Side-chain replacements in a minibinder against an ACT domain protein

Target, an ACT domain-containing protein from candidate division MSBL1: MRARIEMELEDTPGQLVKVLKPVSRYGANIQNVVHKREEMTPLGRVPVTVIFEVKQEGRLQKILDEVKEAGAKITRVGEEEAAVRAVVLLVGDIIGTDVRDSLDRINSIKGAKVSDLNLAIGESDEEHSARVIIWATDKEKLQSAVLKLKEIAEEKNLLVIDPMG

Starting binder, 91 residues: HLSKEELSEELAYIAKVLAKEASKYLKKNGLDVKKFEKRIKALFQALIKAALEGNIDEEFEKILRNAEKLSSAVKRFAKIFYQLVKLLLDQ

Predicted starting complex, target first:
């Protein structure tokens, strides 16, 4: 399972390392650590989010217990779904209709982004073809991003081919 | 990566979408829809077979060598399909 722990740490040297040791000790794969010192609580604690994979649910509880003992205040525990992606094909005047605008609008969706754009540009008067890869943190956000791409394509008179999502 | 069965389904879907676009294009330009659409679909099937066999570049080169015998509409959609297949396989 992919676990997400939200916690608060004291703003002292070495605290992050101290609370991450239990995660590694139980063989969990740490995938992301977000340490938001700029969002310090009124009590002077720093918000931290850790995302890791663990093979057994029983190991998760042991990790949580030891993280607490290391000095972290756990504020939320949840399951983080694996990142999902969609491949979408476009045909039309992709460059001439402002590809930057298209990318910026999709990337504005929290938890989604265009991770790859591959263009095939033919002769000077030929239509462009493109492969767009969208990554998202969950299927709902992925579907929202794909729908946004389809809206953008309709505005710009681009053909959308969504072979599998 | 796609299995051969998944790839065949994806290519068939792409061909179906492009065939509909080809029909719209042919109508808009006053061309013989049934005649040219039939030719475009035949080229799509040849390119699908070639893609599944790993020789799409060779088959597309055959199409280009005979390009002066093809209408501009037929050539246009064969090129679009070839480009989309190459983009899809470039993973």
């Amino acid at each position: 399972m992919r676990a997400r722990i939200e916690m608060e740490l004291e703003d002292t040297p070495g605290q992050l390392v101290k609370v991450l040791k239990p995660v590694s000790r139980y063989g969990a794969n740490i995938q992301n650590v977000v340490h938001k010192r700029e969002e310090m609580t009124p009590l002077g604690r720093v918000p931290v989010t850790v995302i890791f994979e663990v093979k057994q649910e029983g190991r998760l509880q042991k990790i949580l217990d030891e993280v607490k003992e290391a000095g972290a205040k756990i504020t939320r525990v949840g399951e983080e779904e694996a990142a999902v992606r969609a491949v979408v094909l476009l045909v039309g005047d992709i460059i001439g209709t402002d590809v930057r605008d298209s990318l910026d609008r999709i990337n504005s969706i929290k938890g989604a982004k265009v991770s790859d754009l591959n263009l095939a540009i033919g002769e000077s008067d030929e239509e462009h073809s493109a492969r767009v890869i969208i990554w998202a943190t969950d299927k709902e956000k992925l579907q929202s991003a794909v729908l946004k791409l389809k809206e953008i394509a309709e505005e710009k008179n681009l053909l959308v081919i969504d072979p599998m999502g | 990566h796609l299995s051969k069965e998944e790839l065949s389904e994806e290519l068939a879907y792409i061909a179906k979408v492009l065939a509909k676009e080809a029909s719209k294009y042919l109508k808009k330009n006053g061309l013989d829809v049934k005649k040219f659409e039939k030719r475009i679909k035949a080229l799509f099937q040849a390119l699908i077979k070639a893609a599944l066999e790993g020789n799409i570049d060779e088959e597309f080169e055959k199409i280009l060598r005979n390009a002066e015998k093809l209408s501009s509409a037929v050539k246009r959609f064969a090129k679009i399909f070839y480009q989309l297949v190459k983009l899809l396989l470039d993973q």

The site on the target consists of strand residues V87, L89 to V91, N118 to I121, S129 to R131 and L159 to I161, bordered by loop residues G122, E123, E127 and D162 to G165. The binder faces it with helices 1 and 4. All structures and effects on binding described here come from computation, and none has been measured. Each variant is made from, and compared with, the best design so far, called the incumbent.

What does E21Y+E58K do to the starting binder?

Prediction: The pair is beneficial, and this variant becomes the incumbent. On helix 1, Y21 keeps the glutamate's contact with target L159 and adds a hydrogen bond to target E127. A ring plausibly suits the leucine better, and an acid near another acid is removed. Position 58, on helix 3, has no lasting target contact before or after, though the pairing leaves its share unknown.

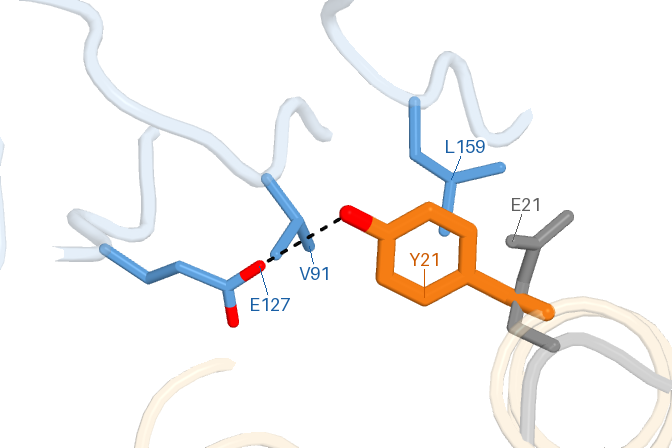
Binder replacement E21Y near target V91, E127 and L159, with the old side chain gray, the new one orange and target residues blue. In every panel, a dashed line is a polar contact in that particular model; the discussion ignores those that don't recur across predictions.

How does I80F fare on helix 4?

Prediction: It is strongly deleterious. Like the isoleucine, F80 rests against target V91, and it also reaches target E127, but binder L87 loses contact with target A120. The ring may be too bulky to let the helix settle against the strands.

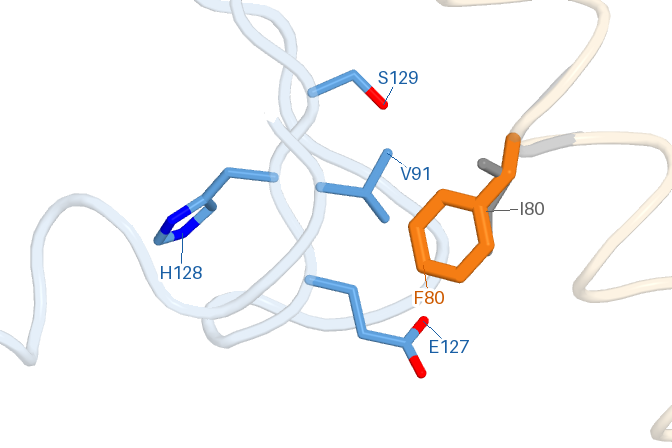
I80F beside target V91, E127, H128 and S129.

What happens with I14S on helix 1?

Prediction: The effect is deleterious. I14 lies against target L89 and I161, which serine only grazes. Binder L88 picks up target L89, among other shifts, but a small polar group is probably a poor cover for these hydrophobic side chains.

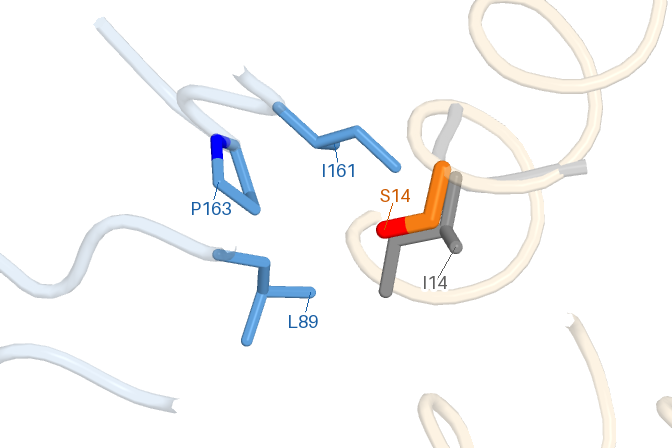
I14S with target L89, I161 and P163.

What comes of L87E+L88F on helix 4?

Prediction: Together they are strongly deleterious. L87 spans target N118, A120 and S129 to R131. E87 keeps the backbone hydrogen bond to target R131 and forms a hydrogen bond with S129, but stops packing against N118, A120 and R131. F88 reaches target P163 and M164, where leucine had no stable partner. Binder Q83 and D90 lose their hydrogen bonds to target S129 and N118, respectively. Partly burying a charge could be the cost, although neither replacement is tested alone.

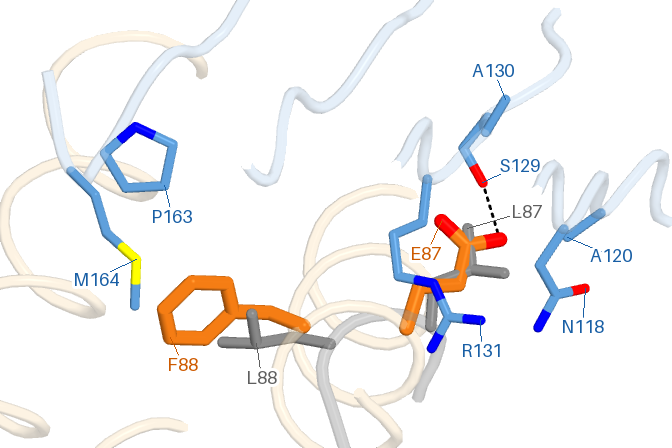
L87E+L88F among target N118, A120, S129, A130, R131, P163 and M164.

Does R76K on helix 4 make a difference?

Prediction: This replacement is neutral, so the incumbent keeps arginine. Lysine preserves the salt bridge to target E127 while giving up the packing against it, which suggests that either positive side chain can serve.

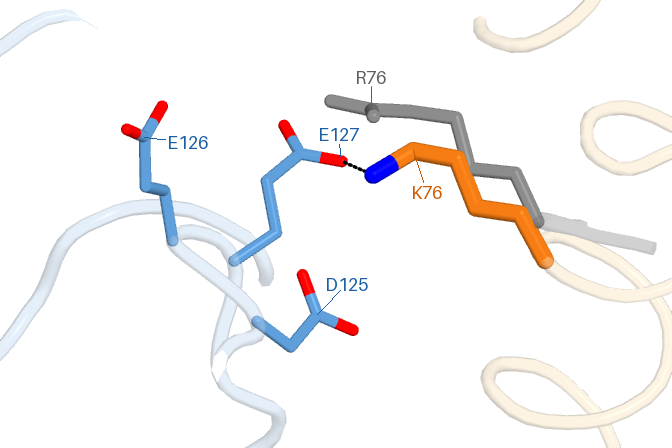
R76K by target D125, E126 and E127.

What is the effect of I14L?

Prediction: Leucine is deleterious here. It touches target L89 and I161 just as isoleucine does, while binder Y13 loses target I161. The contacts explain little, but with serine also falling short, isoleucine's shape appears to matter along with its hydrophobicity.

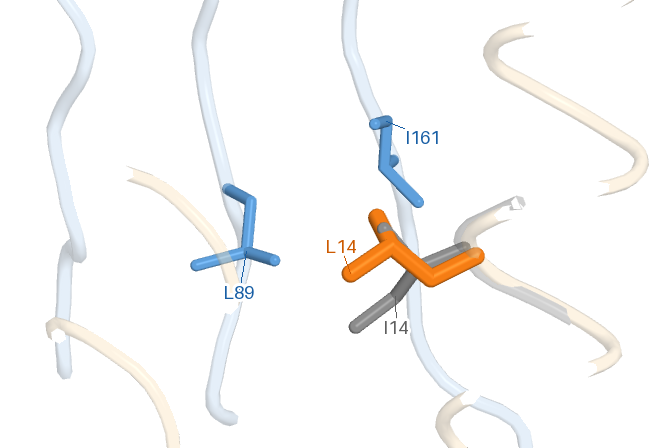
I14L next to target L89 and I161.

How does the interface respond to L84F on helix 4?

Prediction: The change is strongly deleterious. L84 nestles against target L89, V91 and S129, and with phenylalanine the binder cannot be placed reliably. There are no trustworthy new contacts to examine, but a ring may not fit in this central spot.

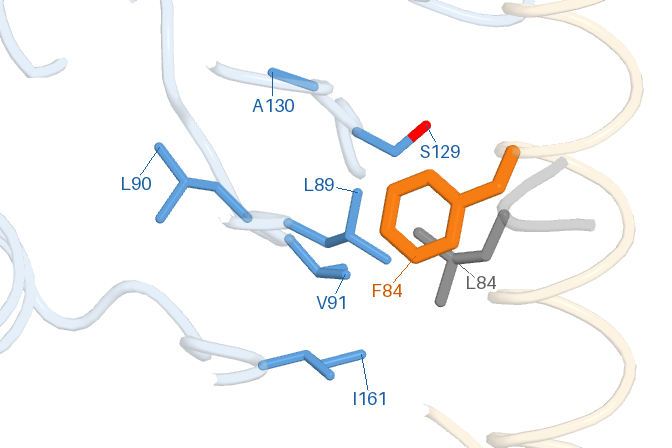
L84F with target L89, L90, V91, S129, A130 and I161.

What does Y13N do on helix 1?

Prediction: It is beneficial and is carried forward. Tyrosine leans on target I161, whereas asparagine only brushes I161, D162 and P163. Elsewhere, binder E10 gains contact with target P163, binder V17 meets target L159 and binder K75 forms a salt bridge with target E123, while binder L87 loses target A120. Removing the ring may let the binder seat better overall.

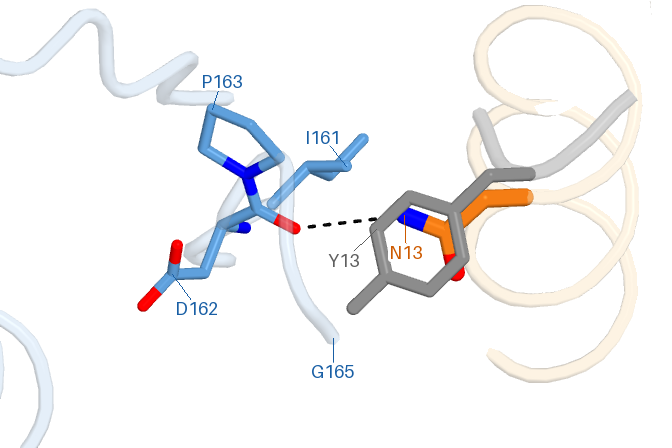
Y13N near target I161, D162, P163 and G165.

And L88P, near the end of helix 4?

Prediction: Proline is strongly deleterious, leaving no dependable model of the complex. L88 makes only glancing contact with target V87, so the likelier cause lies in the backbone. Proline lacks the amide hydrogen that a helix needs and could distort the turn holding binder L87.

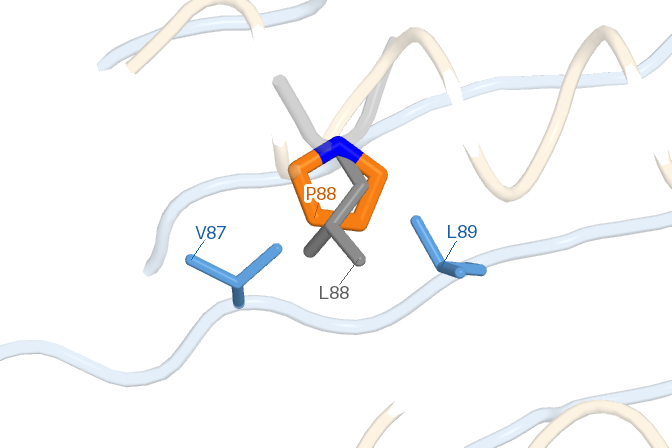
L88P beside target V87 and L89.

What follows from I80V+L87I?

Prediction: The combination is strongly deleterious. V80 retains target V91 but no longer reaches E127. I87 trades target N118 for A120 and keeps the other contacts of leucine. Binder K79 leaves target G122 and pairs with target E126, and binder K75 loses its salt bridge. Shortening one side chain and moving the branch of another may unsettle helix 4, but their effects cannot be separated.

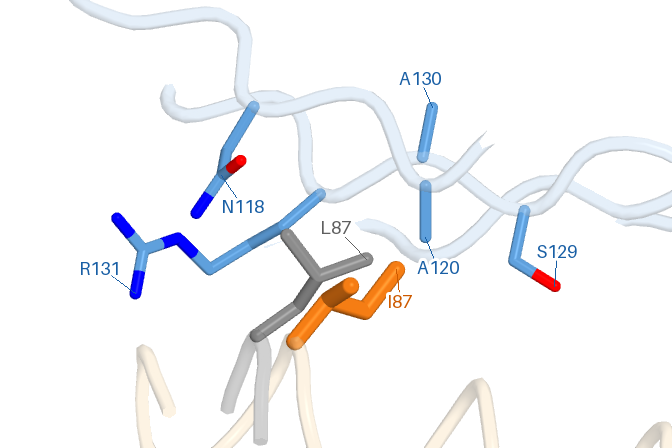
L87I with target N118, A120, S129, A130 and R131.

What about E10A on helix 1?

Prediction: Alanine is beneficial and joins the incumbent. Glutamate touches target P163, while A10 sits against both P163 and M164. Binder L2 now meets target M164, and binder N13 packs against target P163 and hydrogen-bonds to its backbone, although the K75 salt bridge is lost. A small, uncharged side chain probably lets this loop come closer, and it removes a negative charge near target D162.

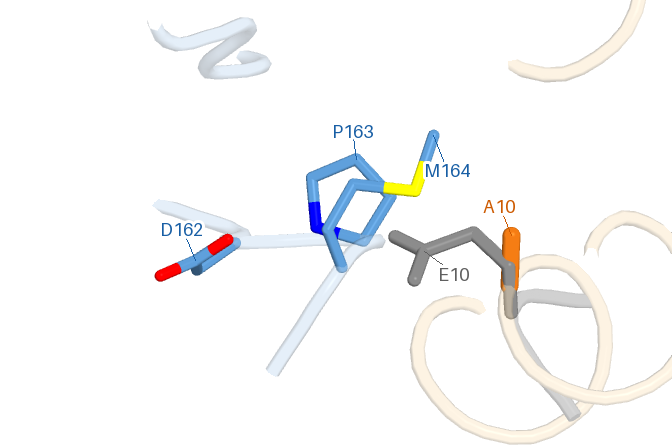
E10A by target D162, P163 and M164.

How does A10F+K79R compare?

Prediction: This pair is deleterious. F10 still touches target P163 and M164, but binder L2 loses M164, and binder N13 and I14 stop packing against P163. On helix 4, K79 has a hydrogen bond to the backbone of target G122 and a salt bridge to target E123, whereas R79 merely rests against G122. Crowding at position 10, the lost polar contacts at 79, or both could be responsible.

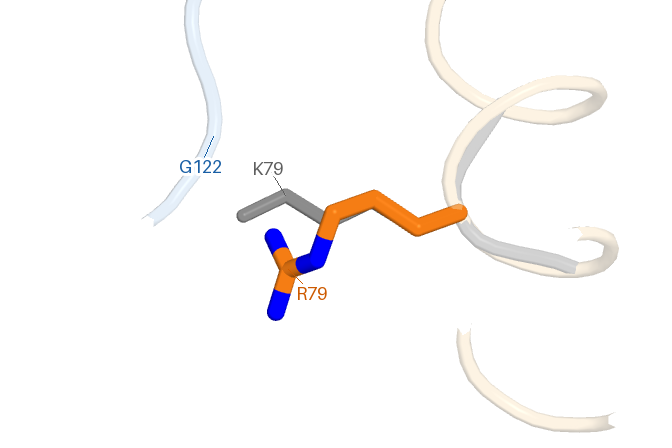
K79R near target G122, with the old binder laid onto the new pose.

Does E9D on helix 1 matter?

Prediction: The outcome is neutral, and E9 stays. Both acids only skim target P163, so the shorter side chain has little to disturb.

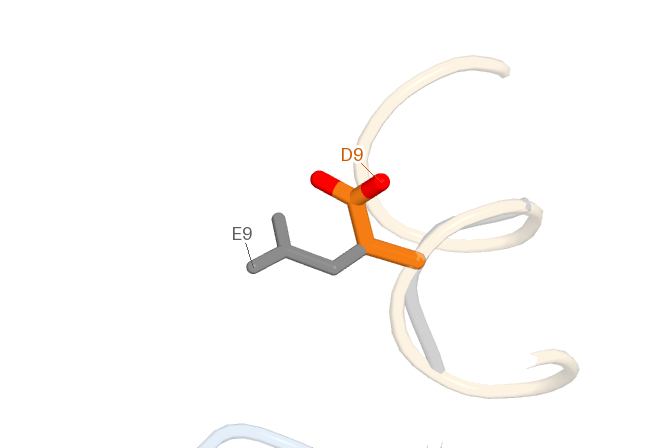
E9D, with no target residue close enough to be drawn.

What does Q45S+S72D change?

Prediction: The variant is neutral and is not retained. Neither position 45 on helix 2 nor position 72 on helix 4 holds a persistent target contact, before or after.

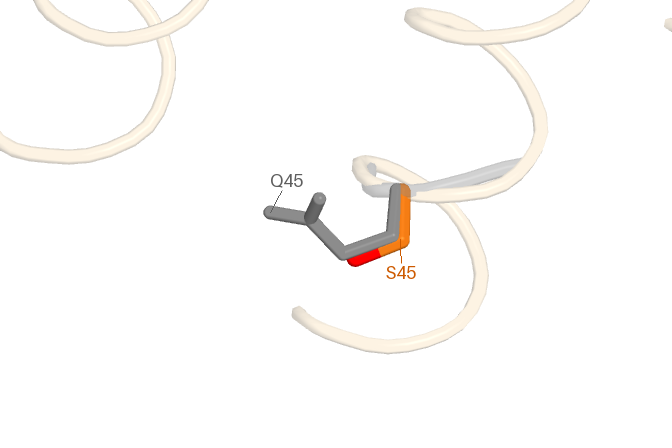
Q45S, with no target residue near enough to appear.

What results from I80L+D90L?

Prediction: The two together are neutral, leaving the incumbent in place. L80 stays on target V91 but loses E127. In the binder's terminal loop, L90 exchanges aspartate's hydrogen bond to target N118 for packing against N118 and R131, and keeps the backbone hydrogen bond to R131. Both replacements may be tolerated, or their effects may cancel.

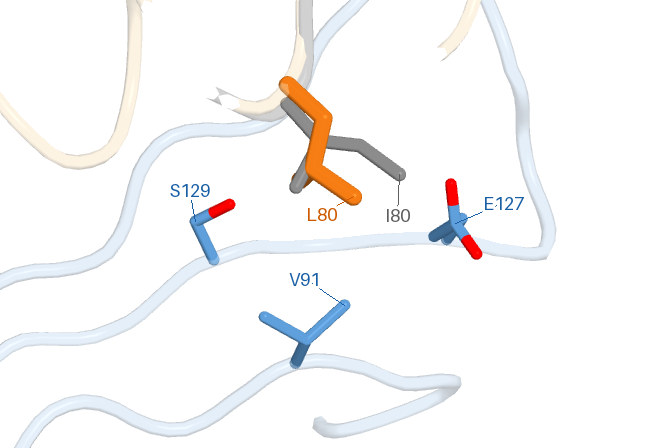
I80L alongside target V91, E127 and S129.

The best design overall carries E10A+Y13N+E21Y+E58K. It is predicted to be a large improvement on the start, with a confidently modelled interface.

Its sequence: HLSKEELSEALANIAKVLAKYASKYLKKNGLDVKKFEKRIKALFQALIKAALEGNIDKEFEKILRNAEKLSSAVKRFAKIFYQLVKLLLDQ

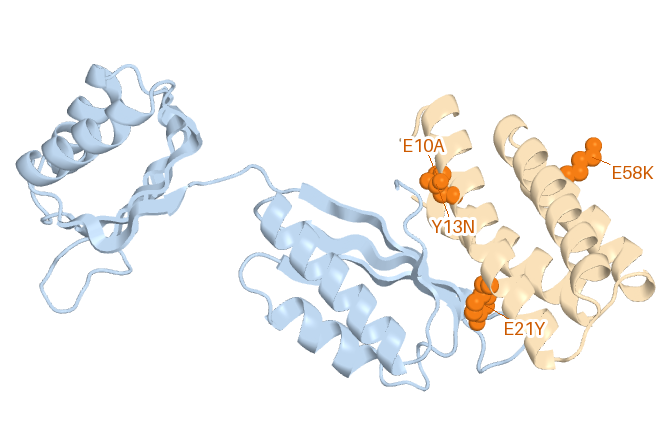
The whole final complex, with the target pale blue, the binder pale orange and side chains that differ from the start as orange spheres.

What does this target want from a binder?

The predictions favor closely fitting aliphatic side chains over the target's L89, V91, L159 and I161, supplied by binder I14, V17, I80 and L84. Isoleucine is preferred to serine or leucine at 14, and phenylalanine is to be avoided at 80 and 84, although leucine may serve at 80. Binder L87 covers the neighboring strands and hydrogen-bonds through its backbone to target R131. Leucine is the safest choice there, since glutamate and isoleucine each appear only in strongly deleterious pairs. Proline at 88 is disfavored.

Beside the target's D162 to M164 loop, the predictions favor smaller, uncharged residues, with alanine at binder position 10 and asparagine at 13. Tyrosine at 21, against target L159, is supported together with E58K.

Along the polar edge, the modelled interface uses arginine or lysine at binder position 76 for target E127, binder K79 for target G122 and E123, and binder Q83 for hydrogen bonds to target S129 and the I121 backbone. The replacements tried at binder positions 9, 45, 72 and 90 bring no predicted gain. Overall, the predictions favor preserving the aliphatic center and trimming the side chains of helix 1 that face the loop around target P163.